# Reworking a minibinder against a MoSC domain-containing protein

Target, a MoSC domain-containing protein from Actinomycetota: MQVLSIHIAKARRLPARPVDSVFAEEGKGLVGDRYHGTRHRHVTIQSQQRLDEAAADLGHGFDPGATRRNITVDAGDIPTAPGTRLHIGDVELEVVRVAAPCRLLDDDIGPGAAAALRRRGGSVFRILRSGTISVGDAVLPA

Starting minibinder, 90 residues: VNSFLSSFLSDEERRALRAAVEQARQWVREGERRGVSRAELRSRIRLTEYYLRRFRALMSAEAAARDPDYRELERFLRELERQLRRAERQ

Predicted structure:
């Protein structure tokens, strides 16, 4: 399991844009992301493999940034149980909750997108230890 | 023994490969009409490379080399790479 892409949205109304790396700040989130400084919503992580299953159900592909999640890993399941830990390099992450898809995804991706992404949209994490996350980094269980 | 076609993809896997081809086609067309950032081009290239690796593994290297959809995806990857090289010169 490796980081395939990283997306940052500077504000609620701005598109999520790809970056090659981002600094993950303990207790705050990803520097430059709209959720930086929140209490518990620091990073969202999704799986490209699960997005591809949703795309198959929809009958068309979509940009991984359209979900507005931050980290897209290549394959595998994203843990959903609160308290489950992952690390990406020196960064340690803890599951807060499932990242439930919002109906607004139907506007950005197409009709039925939120339904197709149910249980496939990954999880919300908090950052327990600071560091840089880069495309290509291994994602490992703790 | 095997079918006339050398492909080992299921119907669902074939549709997924064709969706990846269509996505790459649209990305190439977008880059022809307007400037696309270097970061966006790198992201598109990485995802296209991910699909090429996945479908090569599903089919085998020999079957992939002969597969028209796989070959078209490779062609679009090369076009995205050309767009990136052009963007890096600016």
């Amino acid at each position: 399991m490796q980081v395939l892409s990283i997306h940052i949205a500077k504000a609620r109304r701005l598109p999520a844009r790809p970056v090659d790396s981002v600094f993950a700040e303990e207790g705050k989130g990803l520097v430059g992301d709209r959720y930086h400084g929140t209490r518990h919503r620091h990073v969202t992580i999704q799986s490209q493999q699960r997005l591809d299953e949703a795309a198959a159900d929809l009958g068309h592909g979509f940009d991984p940034g359209a979900t507005r999640r931050n980290i897209t890993v290549d394959a595998g399941d994203i843990p959903t149980a609160p308290g489950t830990r992952l690390h990406i390099g020196d960064v340690e992450l803890e599951v807060v909750r499932v990242a439930a898809p919002c109906r607004l995804l139907d506007d950005d991706i197409g009709p039925g997108a939120a339904a197709a992404l149910r249980r496939r949209g990954g999880s919300v994490f908090r950052i327990l230890r600071s560091g840089t996350i880069s495309v290509g980094d291994a994602v490992l269980p703790a | 023994v095997n079918s006339f076609l050398s492909s080992f993809l299921s119907d669902e896997e074939r549709r997924a490969l064709r969706a990846a081809v269509e996505q790459a086609r649209q990305w190439v067309r977008e880059g022809e009409r307007r400037g696309v950032s270097r970061a966006e081009l790198r992201s598109r290239i990485r995802l296209t490379e991910y699909y090429l690796r996945r479908f090569r593994a599903l089919m085998s290297a020999e079957a992939a080399a002969r597969d028209p959809d796989y070959r078209e995806l490779e062609r679009f990857l090369r076009e995205l790479e050309r767009q990136l090289r052009r963007a890096e010169r600016q």

The site combined a loop stretch of the target around Pro18 and Asp20, a helix carrying Gln48 and Asp52, and another loop running through Phe62, Asp63 and Pro64. Target Leu4, Asp74 and Val135 completed this fairly acidic surface. The binder met it mainly with helix 3, plus Gln23 from helix 2.

All structures and binding outcomes here were predicted by computer, not measured. Each candidate was built on, and compared with, the working design, meaning the best one up to that point.

## 1. E40D + Y51N

Swapped into the working design, E40D + Y51N impaired predicted binding. Binder Glu40 had rested against target Pro18, near the like-charged Asp63, and binder Tyr51 had hydrogen-bonded to target Gln48 and Asp52. Neither shorter replacement kept a steady contact, and the binder settled into a different pose. Lost reach may have mattered, but the mutations could not be judged separately, and the pair was dropped.

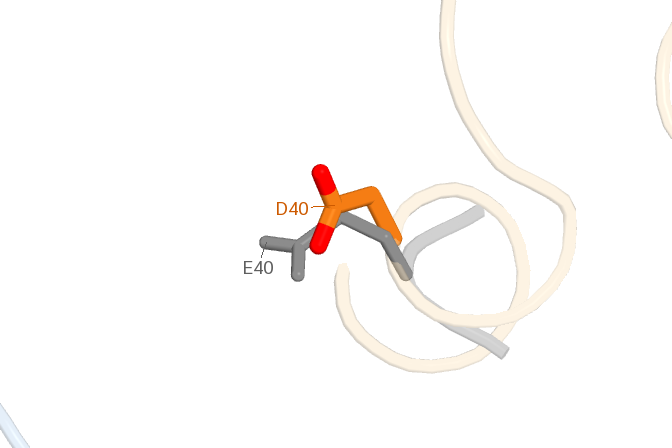
E40D, with the old binder laid onto the new pose and no target residue near enough to draw; close-ups show old side chains in gray, new ones in orange and target residues in blue. The close-ups each come from a single predicted structure, whose polar contacts are dashed; the discussion ignores those that don't recur across predictions.

## 2. R42K + S43D

Binding was modelled for R42K + S43D, which hurt it badly and left no reliable pose. Binder Arg42 had formed a salt bridge with target Asp20, while binder Ser43 lay against target Pro18. Lysine keeps the charge but lacks arginine's broad hydrogen-bonding group, and aspartate brings negative charge to an acidic site. Either could have been responsible.

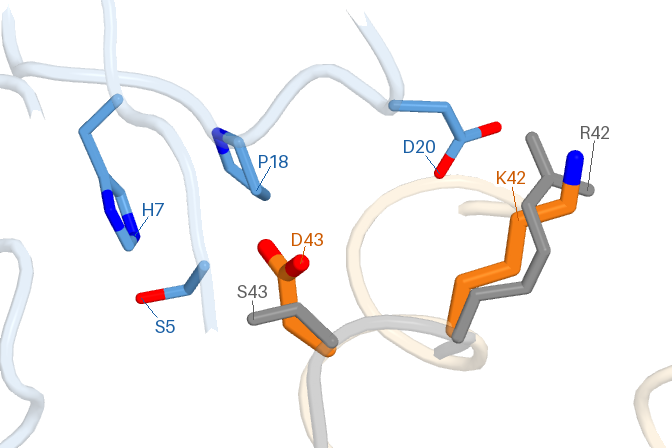
R42K + S43D laid onto the earlier pose, with target Ser5, His7, Pro18 and Asp20.

## 3. R42P + R46L

R42P + R46L yielded a binder predicted to grip the target far less firmly, and the model could not place it with confidence. Both binder arginines had paired with target Asp20, and Arg46 had also leaned on target Val135. Leucine might suit that valine, but neither replacement offered Asp20 a positive charge. Proline probably strained helix 3 as well.

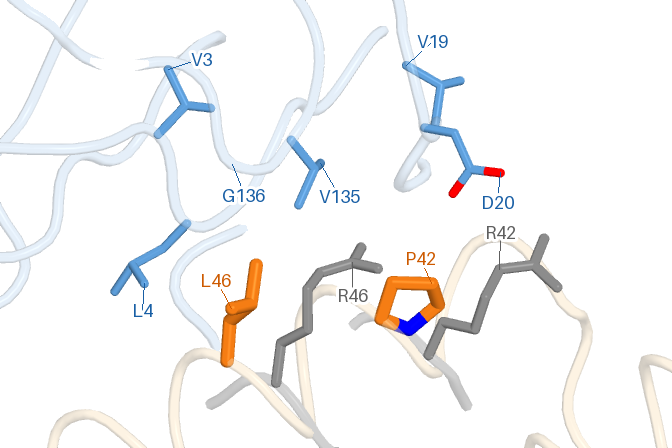
R42P + R46L, with target Leu4, Val19, Asp20 and Val135.

## 4. R46E + Y50Q

The prediction for R46E + Y50Q was severely impaired binding, with no dependable pose. Glutamate reversed the binder's charge opposite target Asp20, presumably turning attraction into repulsion. Binder Tyr50 had nestled among target Leu4, Gln48 and Asp74 and hydrogen-bonded to the Asp74 backbone. Glutamine can form hydrogen bonds too, but has no ring to cover that surface.

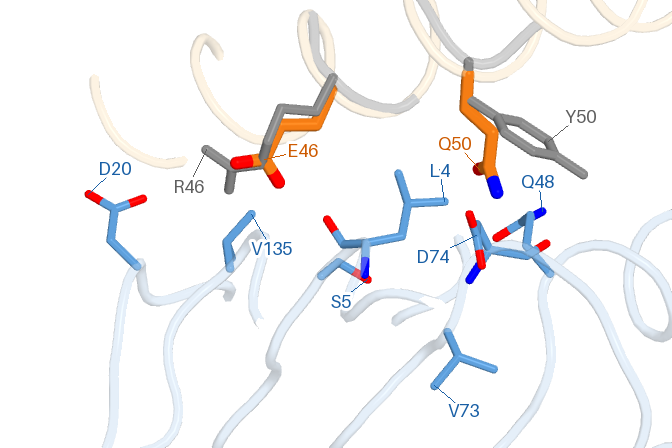
R46E + Y50Q laid onto the earlier pose, with target Leu4, Asp20, Gln48, Asp74 and Val135.

## 5. R46V + Y51F

With R46V + Y51F engineered in, the binder was predicted to be a much looser partner, and its placement became uncertain. Valine could not reproduce binder Arg46's salt bridge to target Asp20, and it favors helices less. Phenylalanine kept binder Tyr51's ring but lacked the hydroxyl for bonding to target Gln48 and Asp52. The paired change could not show whether that hydroxyl mattered.

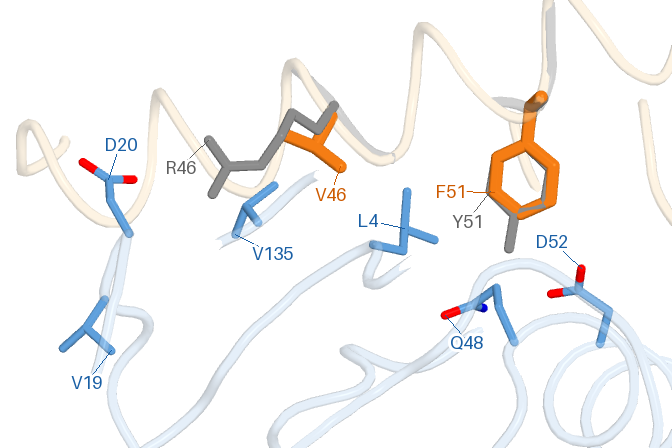
R46V + Y51F laid onto the earlier pose, with target Asp20, Gln48, Asp52 and Val135.

## 6. L47I + Y51R

Judged against the working design, L47I + Y51R conferred greatly diminished predicted binding, without a trustworthy pose. Binder Leu47 had fitted against target Gln48 and Pro64, and isoleucine, which branches nearer the backbone, may have fitted poorly there. Arginine at binder position 51 might have been expected to pair with target Asp52, so charge alone did not explain the result.

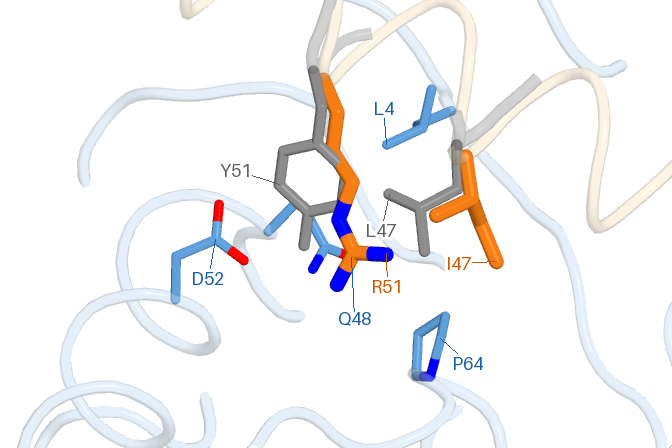
L47I + Y51R laid onto the earlier pose, with target Leu4, Gln48, Asp52 and Pro64.

## 7. Q23R + R42S

Introducing Q23R + R42S sharply impaired predicted binding, and no convincing complex emerged. Binder Gln23 had hydrogen-bonded to the backbone of target Phe62, something arginine can also do. Serine, however, is too short and uncharged to replace binder Arg42's salt bridge with target Asp20, which made it the likelier source of trouble.

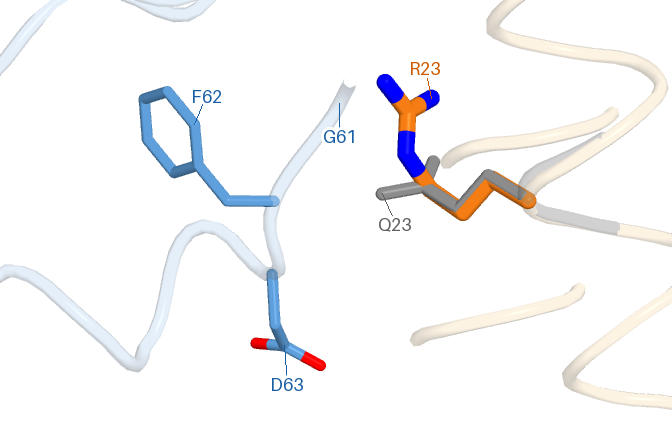
Q23R laid onto the earlier pose, with target Gly61, Phe62 and Asp63.

## 8. R46V + Y50M

When R46V + Y50M was evaluated, it greatly hurt predicted binding and left the pose unresolved. The binder again lost Arg46's charge opposite target Asp20. Methionine at binder position 50 offered a greasy chain for target Leu4, but neither tyrosine's flat ring nor its hydroxyl for the target's Asp74 backbone. Hydrophobicity alone seemed a poor substitute at this pair of positions.

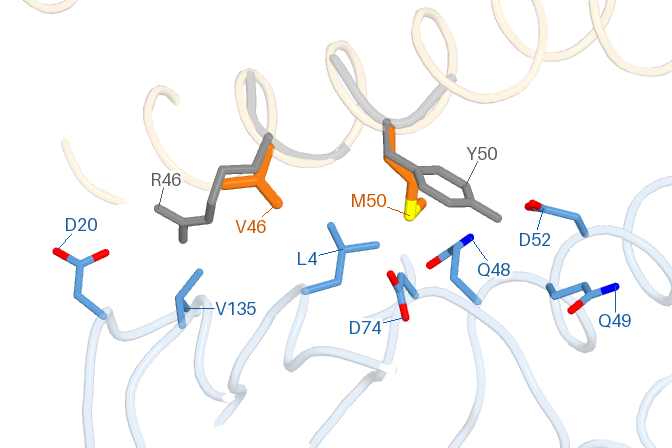
R46V + Y50M laid onto the earlier pose, with target Leu4, Asp20, Gln48, Asp74 and Val135.

## 9. A39V + P68A

A39V + P68A gave a binder predicted to hold the target more firmly. Binder Ala39 had only grazed target Pro18, whereas valine sat against both Pro18 and Val19, a natural nonpolar match. Binder position 68, in helix 5, had no steady target contact before or after, though removing proline might have steadied that helix.

Helix 2 also engaged further: binder Arg15 met target Ala56 and binder Ala19 met target Ala55, although binder Glu12 came near the like-charged target Glu53. Neither mutation could claim sole credit, and both went into the working design.

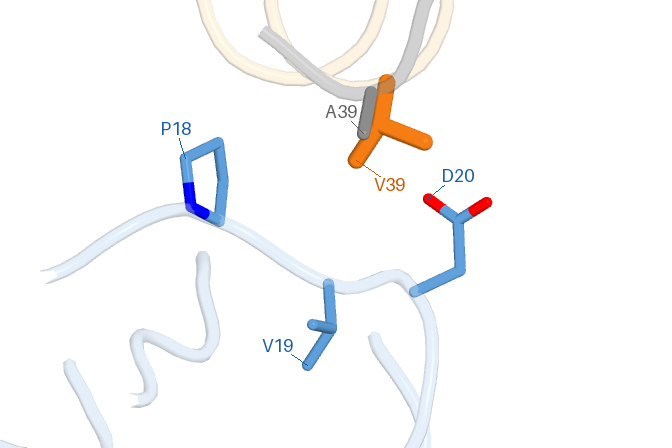
A39V, with target Pro18, Val19 and Asp20.

## 10. R42N + R46G

The model's verdict on R42N + R46G was heavily impaired binding, with no credible pose. As in candidate 3, the binder lost the arginines that paired with target Asp20, and the improved working design did not compensate. Glycine also left no side chain to meet target Val135 and may have loosened helix 3.

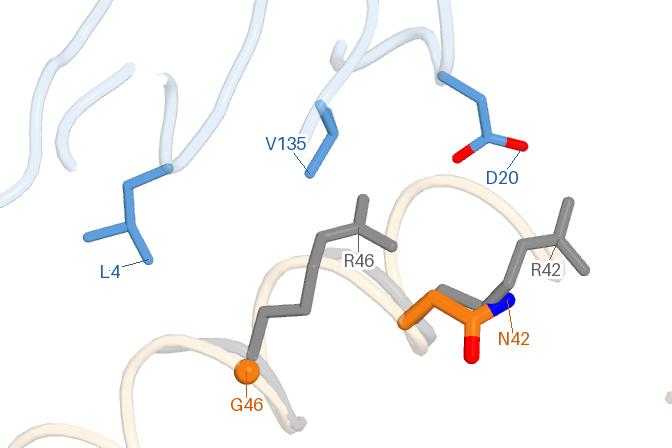
R42N + R46G laid onto the earlier pose, with target Leu4, Asp20 and Val135.

## 11. A19N + E40W

Carrying A19N + E40W, the binder became a looser partner in the prediction. Binder Ala19 had tucked against target Ala55 and His60, with a backbone-to-backbone hydrogen bond to Gly61. Asparagine stayed against His60 and bonded to the Ala55 backbone, but the Gly61 link disappeared. Binder Trp40 rested on target Pro18, as glutamate had.

Binder Arg44 gained a salt bridge to target Asp63, while binder Trp27 lost its hydrogen bond to that residue and binder Gln23 stopped lying against target Phe62. The added bulk may have shifted helix 2 along this loop. The pair was discarded.

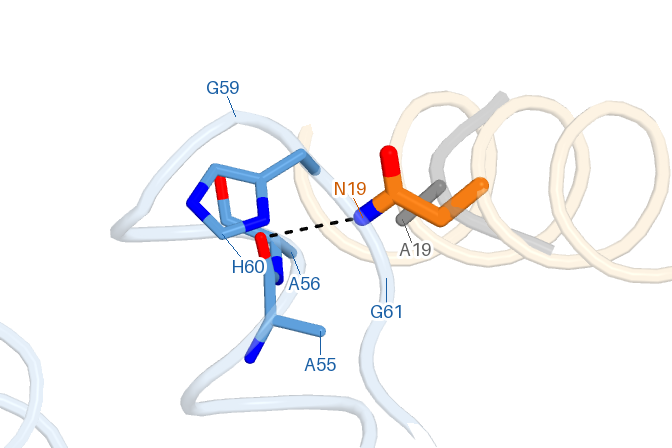
A19N, with target Ala55, Ala56, His60 and Gly61.

## 12. Q23R + L47Y

Relative to the working design, Q23R + L47Y conferred weaker predicted binding. Binder Arg23 kept glutamine's contacts with target Gly61 and Phe62 but lost its hydrogen bond to the Asp63 backbone. Binder Tyr47 retained leucine's contacts, reached target Leu4 and Ser5, and hydrogen-bonded to Ser5 and Gln48.

Those added contacts did not explain the decline, and the pair was not kept. Q23R was at least compatible with a defined pose here, which pointed tentatively to R42S in candidate 7.

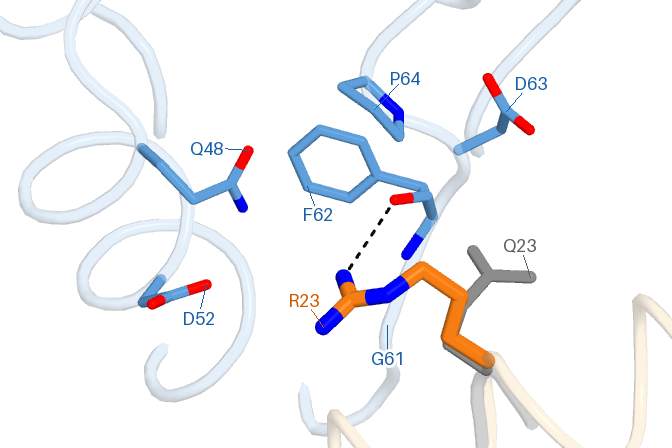
Q23R, with target Gly61, Phe62, Asp63 and Pro64.

## 13. Q23H + Y50R

Placed in the working design, Q23H + Y50R drastically impaired predicted binding, leaving no reliable pose. Histidine may not have matched binder Gln23's fit along the target backbone at Phe62 and Asp63. Arginine at binder position 50 looked complementary to target Asp74, but tyrosine had been bonding to that residue's backbone and covering Leu4 and Gln48. A nearby acid need not make a position suitable for a positive charge.

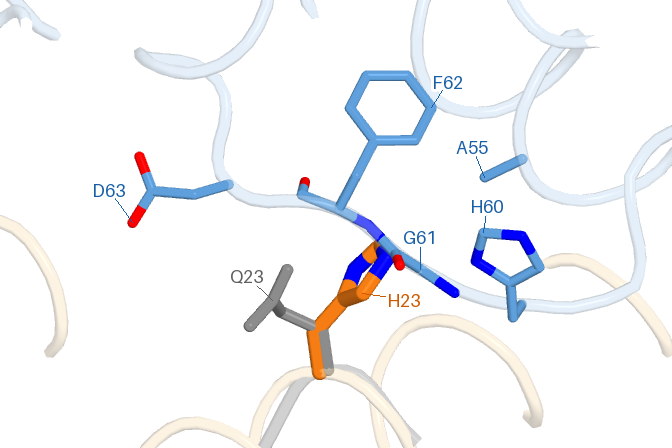
Q23H laid onto the earlier pose, with target His60, Gly61, Phe62 and Asp63.

## 14. E40L + Y50T

Binding was computed for E40L + Y50T, which hurt it severely and made the binder's position uncertain. Leucine seemed a reasonable replacement for binder Glu40 beside the nonpolar target Pro18. Threonine kept a hydroxyl at binder position 50, but probably held it too near the helix to reach target Asp74, and offered little surface for target Leu4. Suspicion again fell on the missing tyrosine.

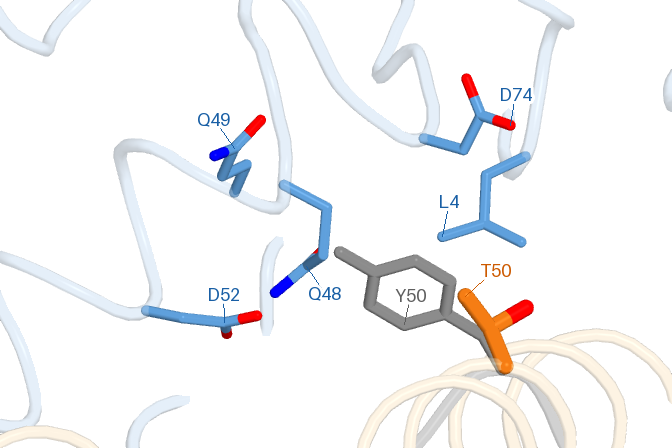
Y50T laid onto the earlier pose, with target Leu4, Gln48, Asp52 and Asp74.

## 15. E22Q + S43H

E22Q + S43H produced a binder with a firmer predicted grip. Binder His43 kept serine's contact with target Pro18, extended to Pro64 and hydrogen-bonded to Asp63. Its ring offers both a flat face for prolines and a donor for an acid, plausibly a better match than the aspartate of candidate 2. Binder Gln22 only brushed the target near His60 and Gly61, much like glutamate, but removed a negative charge.

Elsewhere, binder Tyr50 switched its hydrogen bond from the target's Asp74 backbone to Asp52. Binder Trp27 lost its bond to target Asp63, and binder Arg34 no longer sat near the like-charged target Arg17. Both mutations were carried forward, their separate effects unknown.

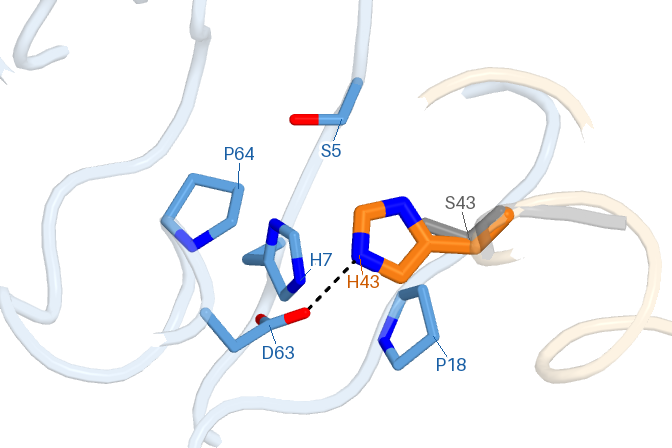
S43H, with target His7, Pro18, Asp63 and Pro64.

## 16. E40S + Y51T

The prediction for E40S + Y51T was essentially unaltered binding. Binder Ser40 hardly reached target Pro18, and binder Thr51 lost tyrosine's contacts with target Gln48 and Asp52. Other binder residues may have compensated: Trp27 settled against target Asp63, Leu47 reached target Leu4, and Tyr50 bonded to the target's Asp74 backbone again instead of Asp52.

Tyr51 therefore looked replaceable, at least in this combination, which cautioned against blaming its loss alone in earlier candidates. The working design stayed as it was.

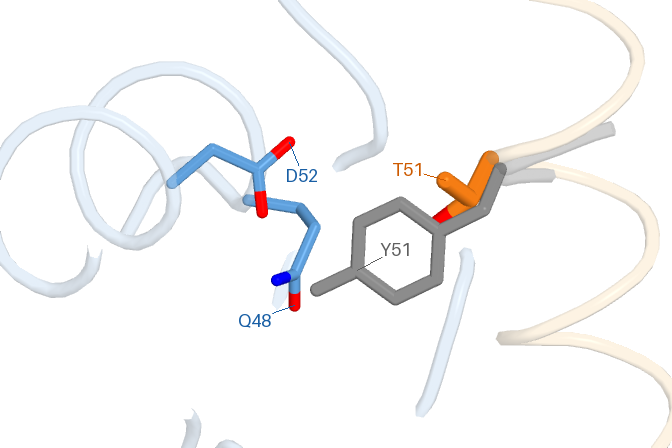
Y51T, with target Gln48 and Asp52.

## 17. A16I + Y50A

Once A16I + Y50A was built in, the binder was predicted to be a far looser partner, with no settled pose. Binder Ala16 had made only glancing contact with target Asp52 and Ala56, so isoleucine could have filled space or caused crowding. Alanine at binder position 50 removed the ring that met target Leu4, Gln48 and Asp74, along with the hydroxyl that bonded to Asp52. That was probably the greater cost.

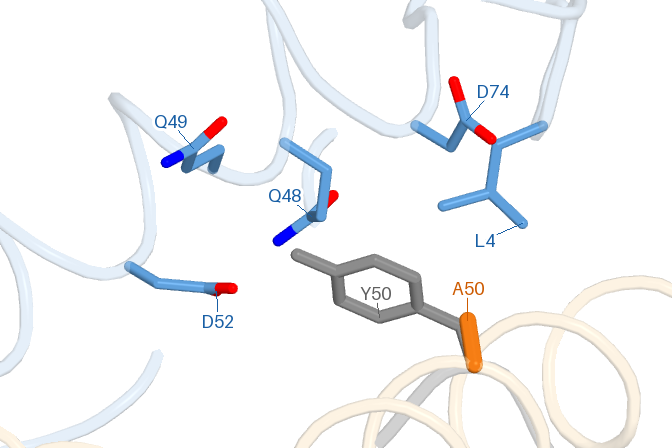
Y50A laid onto the earlier pose, with target Leu4, Gln48, Asp52 and Asp74.

## 18. Q23L + W27Y

Set against the working design, Q23L + W27Y conferred improved predicted binding. By this stage binder Gln23 lay against target Gly61 and Phe62 without hydrogen-bonding to them. Leucine kept those contacts, perhaps at a lower cost than burying an amide. Binder Trp27 had only skimmed target Asp63, whereas tyrosine pressed against it and formed a hydrogen bond.

Binder Gln22 and Tyr50 gained hydrogen bonds to the target backbone at Gly61 and Asp74 respectively, while binder Val39 lost contact with target Pro18. The pair joined the working design, with the credit undivided.

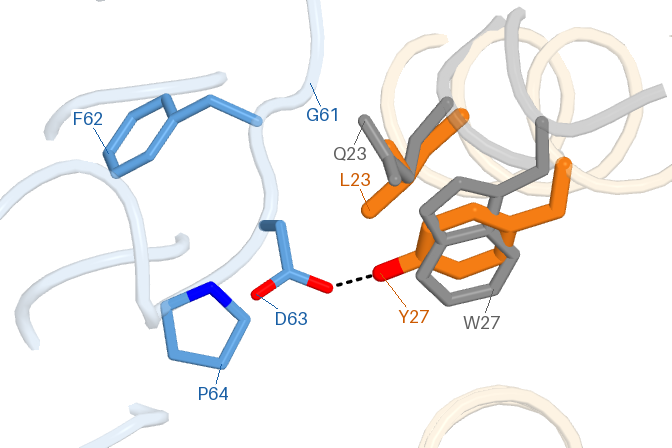
Q23L + W27Y, with target Gly61, Phe62, Asp63 and Pro64.

## 19. A19E + E40M

Swapped into the working design, A19E + E40M greatly impaired predicted binding, and the pose became unreliable. Binder Ala19 had sat against target Ala55 and His60, where a long, charged glutamate probably had little room. Methionine removed binder Glu40's like charge near target Asp63 and could in principle still have met Pro18, but any benefit was invisible in this pairing.

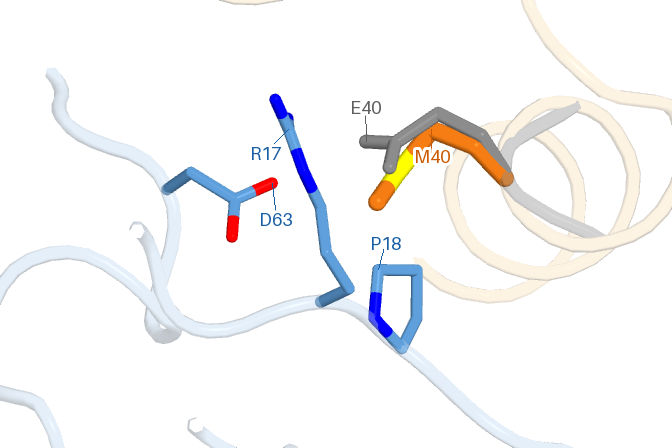
E40M laid onto the earlier pose, with target Arg17, Pro18 and Asp63.

## The resulting design

The best design overall was candidate 18, carrying E22Q + Q23L + W27Y + A39V + S43H + P68A. Its predicted binding was far better than that of the starting design, and its interface was modelled with confidence.

Final sequence: VNSFLSSFLSDEERRALRAAVQLARQYVREGERRGVSRVELRHRIRLTEYYLRRFRALMSAEAAARDADYRELERFLRELERQLRRAERQ

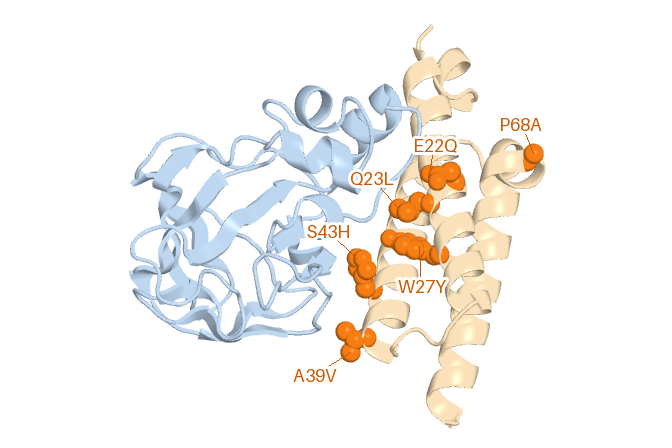
The whole final complex, with the target in pale blue, the binder in pale orange and side chains that differ from the start as orange spheres.

## What the predictions favored

Mutations always came in pairs, so these preferences are inferences. The strongest was for keeping binder Arg42 and Arg46 opposite target Asp20, and binder Tyr50 among target Leu4, Gln48, Asp52 and Asp74. Every candidate replacing any of them suffered a large predicted loss, even with lysine at 42.

Around that core, the predictions favored a compact nonpolar valine at binder position 39 by target Val19, and histidine at 43 against target His7, Pro18, Asp63 and Pro64. On helix 2 they favored small Ala19, neutral Gln22, nonpolar Leu23 and hydrogen-bonding Tyr27, following the target from Ala55 to Asp63. Ala68 came along without a steady target contact.

Binder Leu47 was best left against target Gln48 and Pro64. Binder Tyr51 and Arg54 both engaged target Asp52, though the former could be replaced in one combination and the latter went untested. No candidate changing binder Glu40 improved predicted binding, despite its proximity to target Asp63.

The changes to avoid were removing positive charge opposite target Asp20, losing the tyrosine at binder position 50, enlarging binder Ala19, adding acidic side chains against this site, and putting proline or glycine into helix 3.